Substitutions in a nanobody directed at a UBN2_3 domain-containing protein

A protein surface that mixes hydrocarbon with charge poses a double problem: a binder must cover the nonpolar side chains while leaving the polar ones a partner or access to water. The site considered here, formed by helices and loops of a UBN2_3 domain-containing protein from Pentapetalae, is of this kind. All structures, and all judgements of whether binding rises, falls or holds steady, come from computation rather than measurement.

Target sequence: MTNIKNWKFITLDIFGKNYLSWILDVKLHLSAKKLRHTIEEENIASNEERVTALIFLRHHIDDGLKYEYRTVENPLELWQNLNDRFEHLKVVVLPKALNDWSQLRLK

Starting nanobody: QVQLQESGGGLVQAGGSLRLSCAASGSVSSDSAMGWYRQAPGKQREFVAISYRGAPYYAGSVKGRFTISRDNAKNTVYLQMNSLEPEDTAVYYCNVMNPRGEYWGQGTQVTVSA

The two are predicted to dock like this:
């Protein structure tokens, strides 16, 4: 897998400010690692695959979120909990409004 | 809401080249990831290449042989496949991923004969 030049995988903000881009970054990286299935429902991932994905997810979320979900040992469960926490950002921000918000954030 | 139309698959001898195209209709932002996955019979679907935020990603098995390019004006992604090997034989699926969802094409068969 080739690195995206000049871009870093930004950890998930505790308030979800980068939630939408974080979703894409996670899915892309897990797909490239052949671990995408670990965050899909009804997966048959091995224990090794699940642990690897869990470590990856925990490494890319804010320390406060890492602490709040410290007892979660399944990457799918962590993924679902984070999505449940921030899914209002998908509904409140329409595709057109999302683009406008991104431009406004750039000032 | 996004519909994907793939083309360019076919039968080719080892060492040959093919170019896949995938045109997206509907709402596709420039921030969407567009790319290709493949699935050989009896195997797990695997990542091939993705164009995301102006940068390409490649699976190790295709790096140096395949090139992804993207025309945002046409909402179209291309996969140039050179130095094809029998192991590249698979159904190739176009993929678009954005925050609201992930969309797949129906797939195009690529067959590389020895």
């Amino acid at each position: 897998m080739t690195n995206i030049k000049n871009w870093k995988f930004i950890t998930l903000d505790i308030f979800g400010k980068n939630y939408l881009s974080w979703i894409l970054d996670v899915k892309l990286h897990l797909s490239a690692k052949k671990l995408r299935h670990t965050i899909e429902e009804e997966n048959i991932a091995s224990n090794e695959e699940r642990v690897t994905a869990l470590i990856f997810l925990r490494h890319h979320i804010d320390d406060g979120l890492k602490y709040e979900y410290r007892t979660v040992e399944n990457p799918l469960e962590l993924w679902q909990n984070l999505n449940d926490r921030f899914e209002h950002l998908k509904v409140v921000v329409l595709p057109k409004a999302l683009n406008d918000w991104s431009q406004l954030r750039l000032k | 809401q996004v519909q994907l139309q793939e083309s360019g698959g076919g039968l080719v001898q080892a060492g040959g080249s093919l170019r896949l195209s995938c045109a997206a209709s509907g709402s596709v932002s420039s921030d969407s990831a567009m790319g290709w996955y493949r699935q050989a019979p009896g195997k797990q679907r695997e990542f091939v290449a993705i164009s995301y935020r102006g940068a390409p990603y490649y699976a190790g098995s295709v790096k140096g042989r395949f090139t992804i390019s993207r025309d945002n004006a046409k909402n179209t992604v291309y996969l140039q496949m050179n130095s094809l090997e029998p192991e590249d034989t698979a159904v190739y699926y176009c993929n678009v991923m954005n925050p609201r969802g992930e969309y797949w094409g129906q797939g195009t068969q690529v067959t590389v004969s020895a």

Residues are numbered sequentially along each chain, not by an antibody scheme, and belong to the nanobody unless identified as the target's. Initially, I50 and Y52 of CDR2 and M97 and P99 of CDR3 together cover target L20, L24 and L28, while Y57 and Y58 of CDR2 meet the target's N-terminus. Framework E46 and CDR3 E102 form salt bridges with target K34 and R36, respectively. This nanobody is the first working design.

Round 1 combines Y58K, M97I and P99Y, and scores far below it. The original residues supply a backbone hydrogen bond to target T2 and packing against target L20, L24 and K27. The variant cannot be placed reliably on the target, and no single substitution can be blamed.

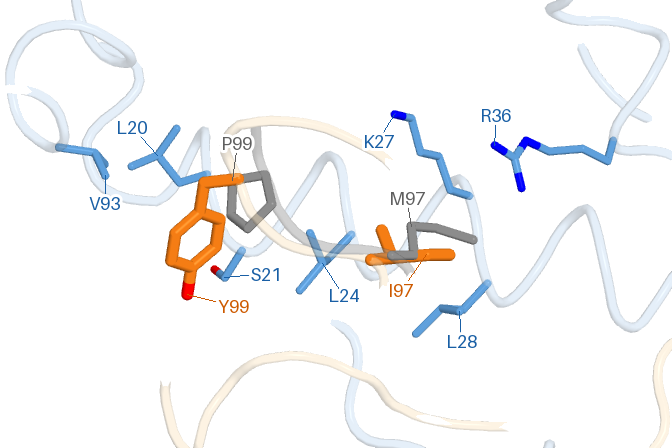
M97I and P99Y near target L20, L24, K27 and L28, with old side chains gray, new ones orange and target residues blue. Throughout, dashed lines are the polar contacts of just the one model drawn; the text counts only contacts that most of the models share.

In round 2, R53D in CDR2 is predicted to be severely damaging, leaving no dependable model of the complex. The arginine only grazes target S21, but acidic target D25 lies one helical turn away and might repel an aspartate.

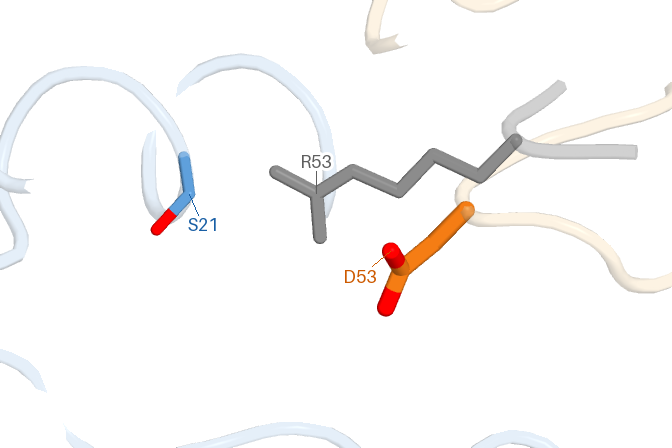
R53D beside target S21.

Round 3 pairs P56L with Y58E in CDR2 and is predicted to bind much more weakly. P56 has no persistent contact, whereas Y58 makes the backbone hydrogen bond to target T2. With no credible placement for the variant, the cause remains open.

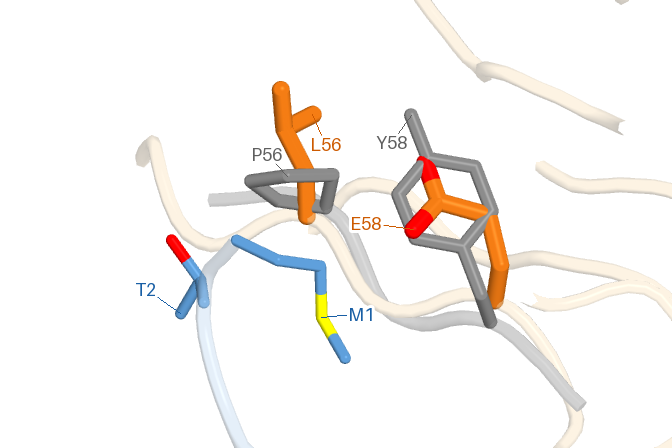
Y58E and P56L near target M1 and T2.

Round 4 introduces I50T, A55S and Y58E, scores above the starting nanobody and becomes the working design. Threonine retains the packing on target L28, position 55 still lacks a stable contact, and E58 merely brushes target T2 and N3. Elsewhere, K63 gains contact with target M1. These changes do not clearly explain the gain, but they show that glutamate can be accommodated at 58.

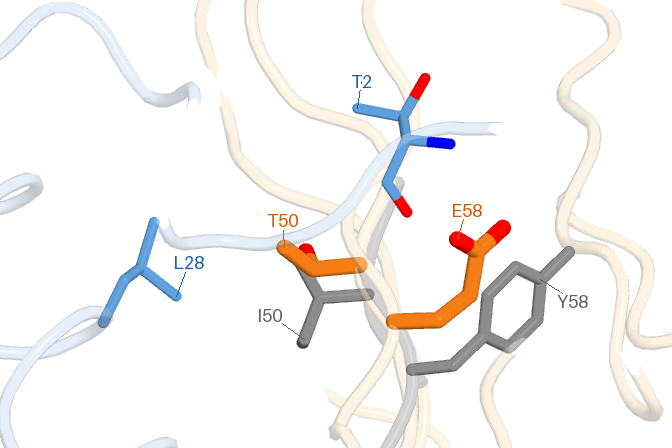
Y58E and I50T with target T2 and L28.

Y52H and P99E, in round 5, are predicted to be damaging. Tyrosine lies against target W7, L24 and L28 and hydrogen-bonds to target D25, whereas the shorter histidine keeps only the L28 contact. Glutamate at 99 retains target L20 but loses L24. Reduced coverage of the hydrophobic patch is a likely cost.

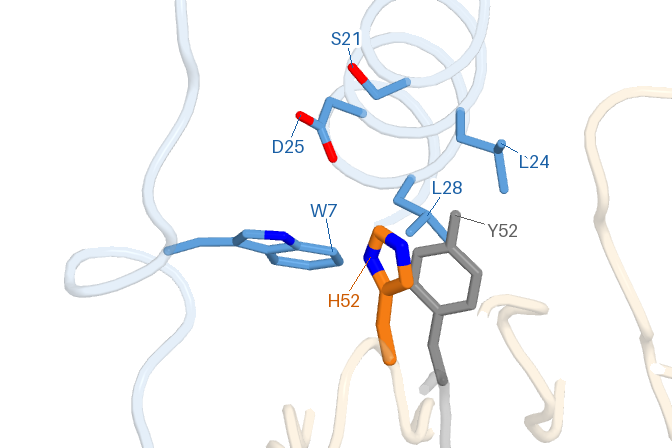
Y52H among target W7, L24, D25 and L28.

In round 6, P56T with P99G is predicted to be tolerated, scoring about level, and is not adopted. Position 56 stays in marginal contact, while glycine trades proline's packing on target L20 and L24 for glancing contacts. Y52 also loses its hydrogen bond to target D25, so that bond appears dispensable in this setting.

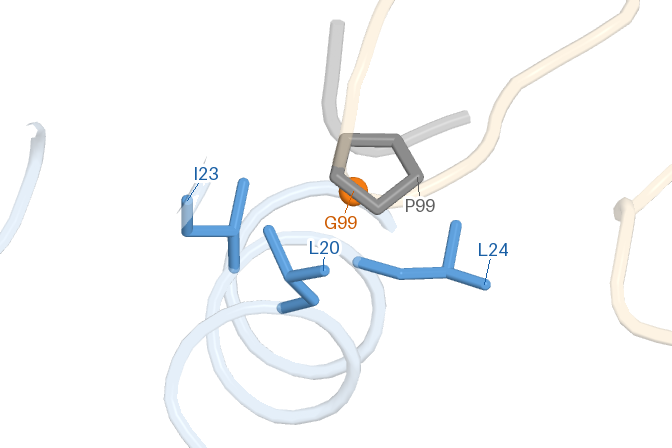
P99G near target L20, I23 and L24.

Round 7, with Y57L and N98T, is predicted to bind more tightly, and both substitutions enter the working design. Leucine keeps the tyrosine's contacts with target T2 and W7 and adds target I4, while position 98 only skims target L24 before and after. F47, Y52 and S55 gain packing on target I4, D25 and W7, respectively, although K63 leaves target M1. A compact, branched side chain may seat the target's N-terminus better, but Y57L is not tested alone.

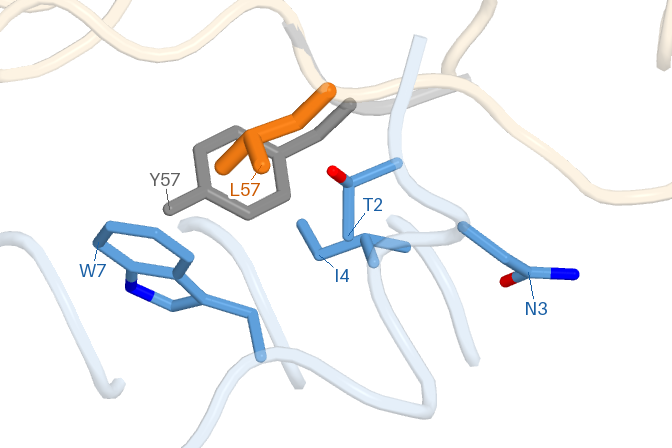
Y57L with target T2, N3, I4 and W7.

Round 8 makes S55K, L57Y and E58Y, and scores below the new working design. Lysine gives up serine's contact with target W7, and Y57 holds that tryptophan but loses target T2 and I4. Where E58 rests on target M1 and pairs its backbone with target T2 and I4, Y58 keeps only the T2 bond. P56 loses its contacts too, suggesting a general loosening of the N-terminal segment.

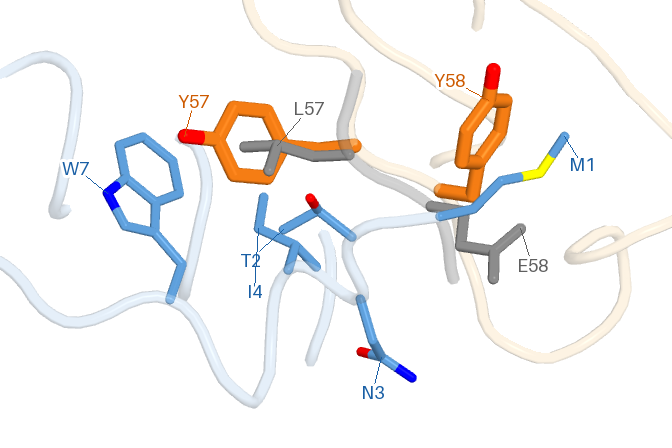
L57Y and E58Y alongside target M1 to I4 and W7.

L57M alone, in round 9, is predicted to be strongly damaging. Methionine still reaches target I4 and W7 but not T2, while F47 parts from target I4 and Y52 from target D25. Since both side chains are hydrophobic, leucine's shape probably matters.

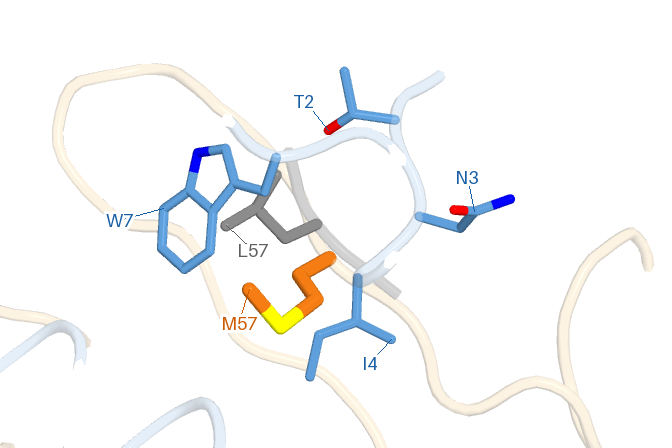
L57M with target T2, I4 and W7.

Round 10 tests T50L, which scores far below the working design. Threonine lightly touches target L28, and leucine makes only faint contacts with target W7, L28 and S31. The nanobody shifts, separating F47 from target I4 and Y52 from target D25, perhaps because leucine does not fit the original arrangement.

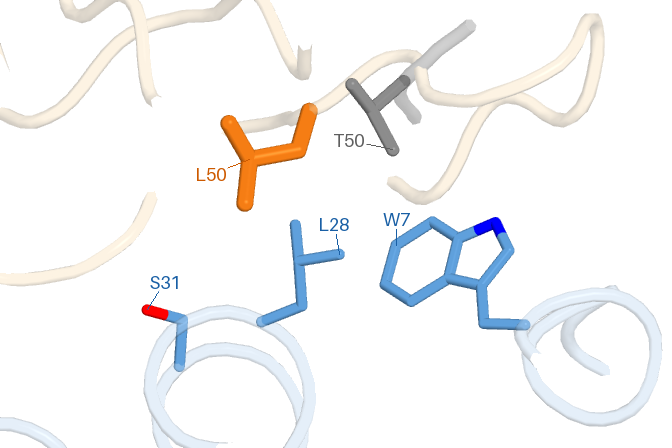
T50L near target W7, L28 and S31.

With L57A in round 11, the nanobody is predicted to bind far more weakly. Alanine retains target I4 and W7 but loses T2, and in the shifted complex F47 leaves target I4 and P56 leaves target M1. A methyl group seems too small to take leucine's place.

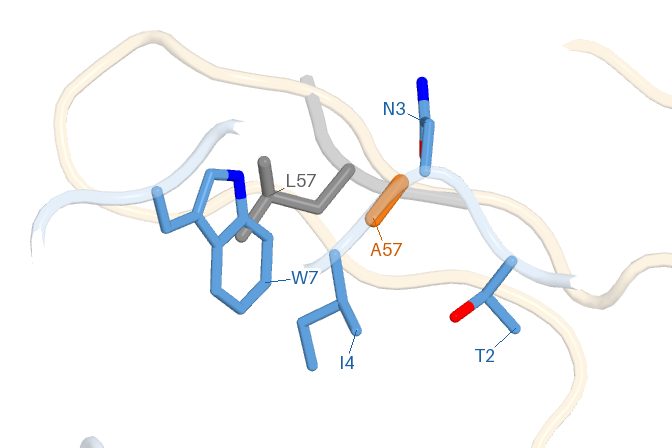
L57A with target T2, I4 and W7.

Round 12 brings together A33S, Y52S and L57P, and is predicted to be highly damaging. No trustworthy complex emerges. The set alters the contact of A33 in CDR1 with target L28, removes the broadly engaged ring at 52 and puts proline within a stretch that pairs with the target backbone. Any of these could contribute.

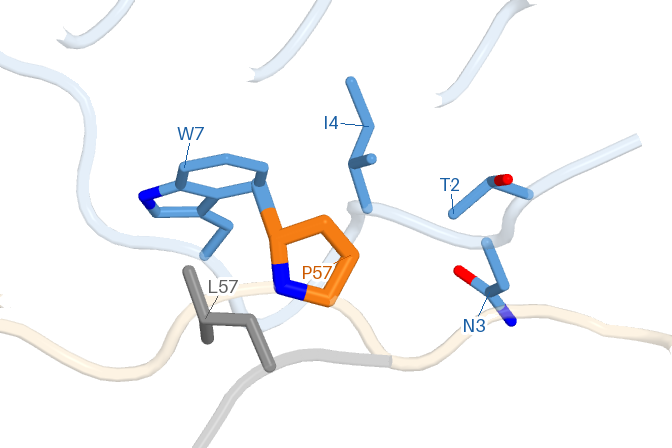
L57P near target T2, I4 and W7.

P56W and E58Y, in round 13, score far below the working design. The original residues both rest on target M1 and between them form backbone hydrogen bonds with target T2 and I4. Afterwards the nanobody sits differently, with W56 against target K5 and the Y58 backbone bonded to target N3. The pairing appears to have slipped out of register.

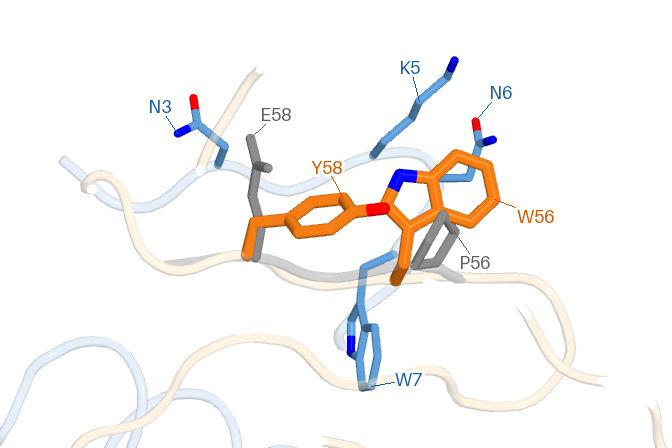
P56W and E58Y near target N3, K5, N6 and W7, with the old binder laid onto the new pose.

Round 14 combines A33I and T98G, and much weaker binding is predicted. Position 33 switches from target L28 to L24, glycine drops threonine's slight contact with target L24, and Y52 no longer packs against target D25. Crowding at 33 or a more flexible CDR3 could be responsible.

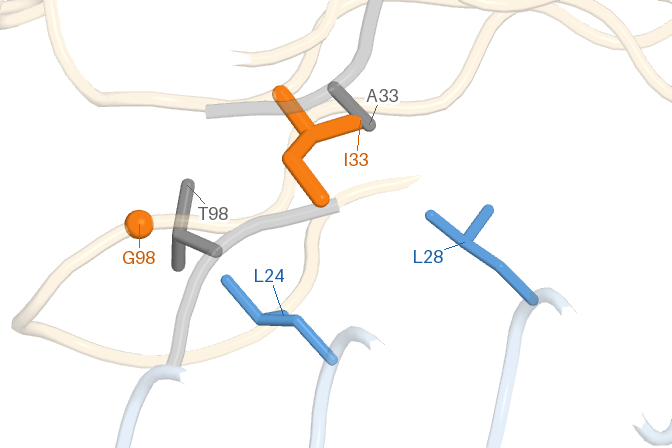
A33I and T98G with target L24 and L28.

In round 15, T50F is predicted to be damaging. The ring packs against target W7 and L28, more contact than threonine makes, but the nanobody moves and F47, Y52 and S55 lose their packing on target I4, D25 and W7. Local gains apparently fail to repay the disruption. The penalty is smaller than with leucine, so size alone does not explain it.

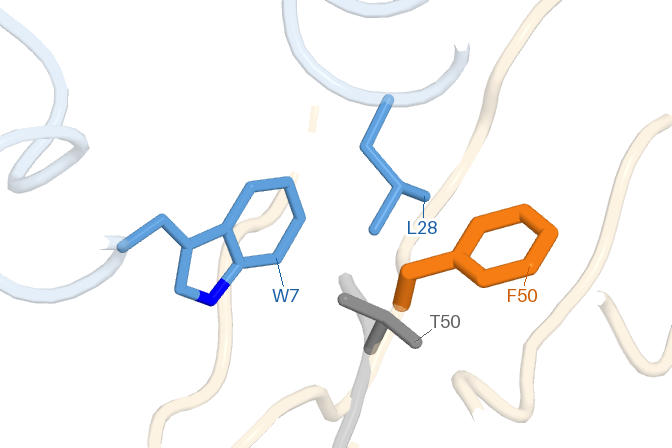
T50F with target W7 and L28.

M97Y, in round 16, scores far below the working design and yields no reliable binding geometry. Methionine lies across target L24, K27 and L28, where a broad, rigid ring may not fit.

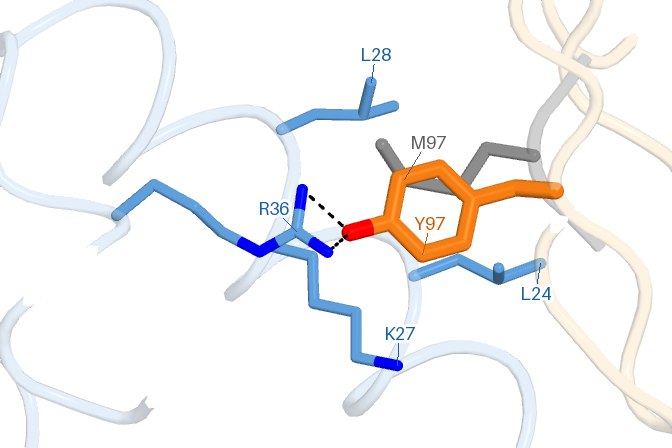
M97Y near target L24, K27, L28 and R36.

Round 17 introduces T50S, Y52T and P99H, and is predicted to bind much more weakly. Serine contacts target L28, but threonine at 52 only grazes target D25 and L28, and histidine at 99 exchanges target L24 for I23. The nanobody shifts and sheds contacts with target M1, I4 and W7. Loss of the tyrosine is a plausible cause, though not an isolated one.

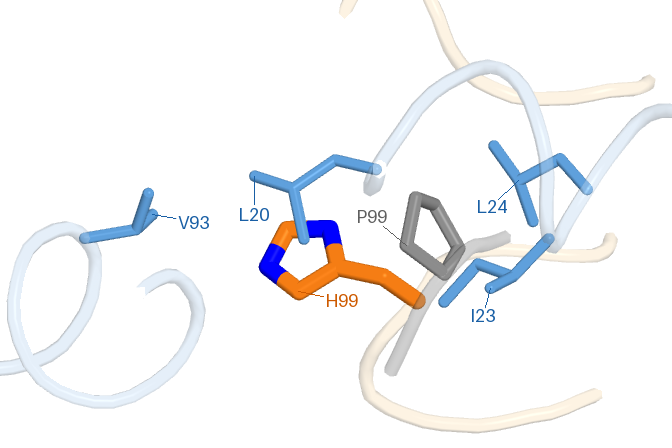
P99H near target L20, I23, L24 and V93.

In round 18, E58Y with M97L is predicted to be tolerated, with no clear gain, and the working design stands. Both new residues preserve their predecessors' contacts. Y37 gains a hydrogen bond to target S31, but P56 and I68 leave target M1, and P56 loses its backbone bond to target T2.

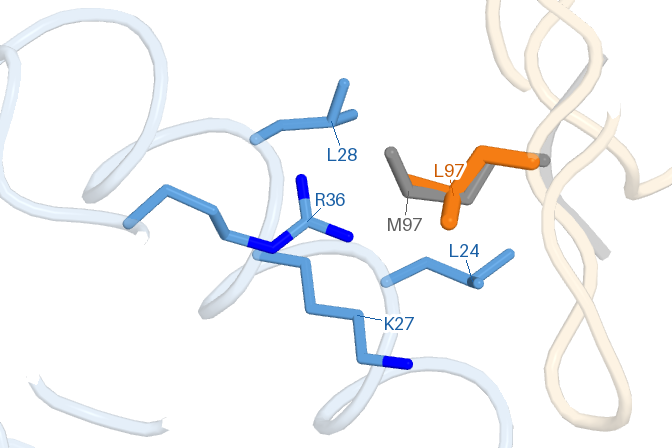
M97L with target L24, K27, L28 and R36.

Round 19 tests M97L alone, which is predicted to be advantageous and is retained. Leucine covers the same target L24, K27 and L28, possibly with less flexibility to surrender than methionine. T50 now packs against target L28, and Y37 hydrogen-bonds to target S31, although that bond also appears in several low-scoring variants. Comparison with round 18 suggests that E58Y cancels the benefit.

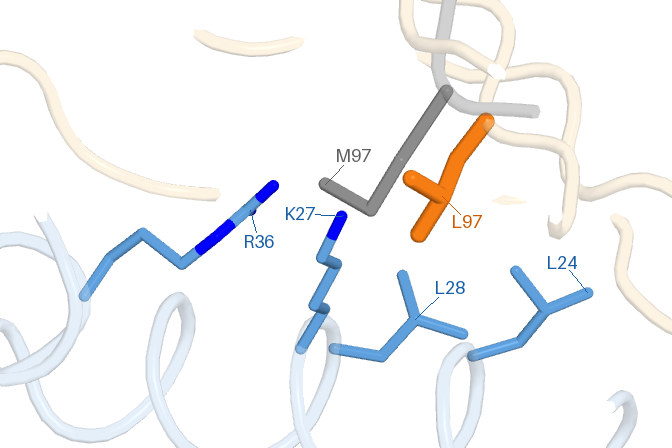
M97L against target L24, K27, L28 and R36.

The best design overall thus carries I50T, A55S, Y57L, Y58E, M97L and N98T. It scores far above the starting nanobody, and its interface is modelled with confidence.

Final nanobody: QVQLQESGGGLVQAGGSLRLSCAASGSVSSDSAMGWYRQAPGKQREFVATSYRGSPLEAGSVKGRFTISRDNAKNTVYLQMNSLEPEDTAVYYCNVLTPRGEYWGQGTQVTVSA

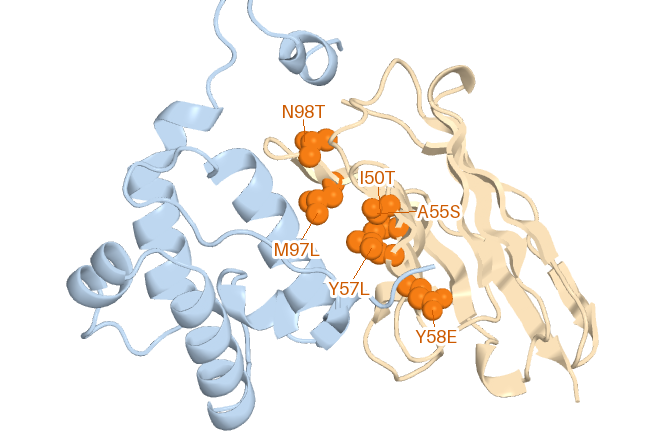
The final complex, with the target pale blue, the nanobody pale orange and side chains that differ from the start as orange spheres.

The predictions favor a binder that holds both the target's leucine-rich helix and its N-terminus. On the helix, they favor leucine at 97 over methionine or tyrosine, and tyrosine at 52 spanning target W7, L24, D25 and L28. Compact A33 and P99 complete this cover, although positions 33, 52 and 99 are varied only in combinations, and one containing glycine at 99 is tolerated. At the N-terminus, they favor leucine at 57 against target T2, I4 and W7, flanked by P56 and E58 in backbone pairing with the target and supported by F47 on target I4. Around this core, the modelled charges are complementary, with R53, E46 and E102 meeting target D25, K34 and R36, respectively.

The predictions argue against aspartate at 53, leucine or phenylalanine in place of the small threonine at 50, methionine or alanine at 57, and tyrosine at 97. More broadly, they favor side chains that fit the existing arrangement over those that gain local contacts by moving the nanobody.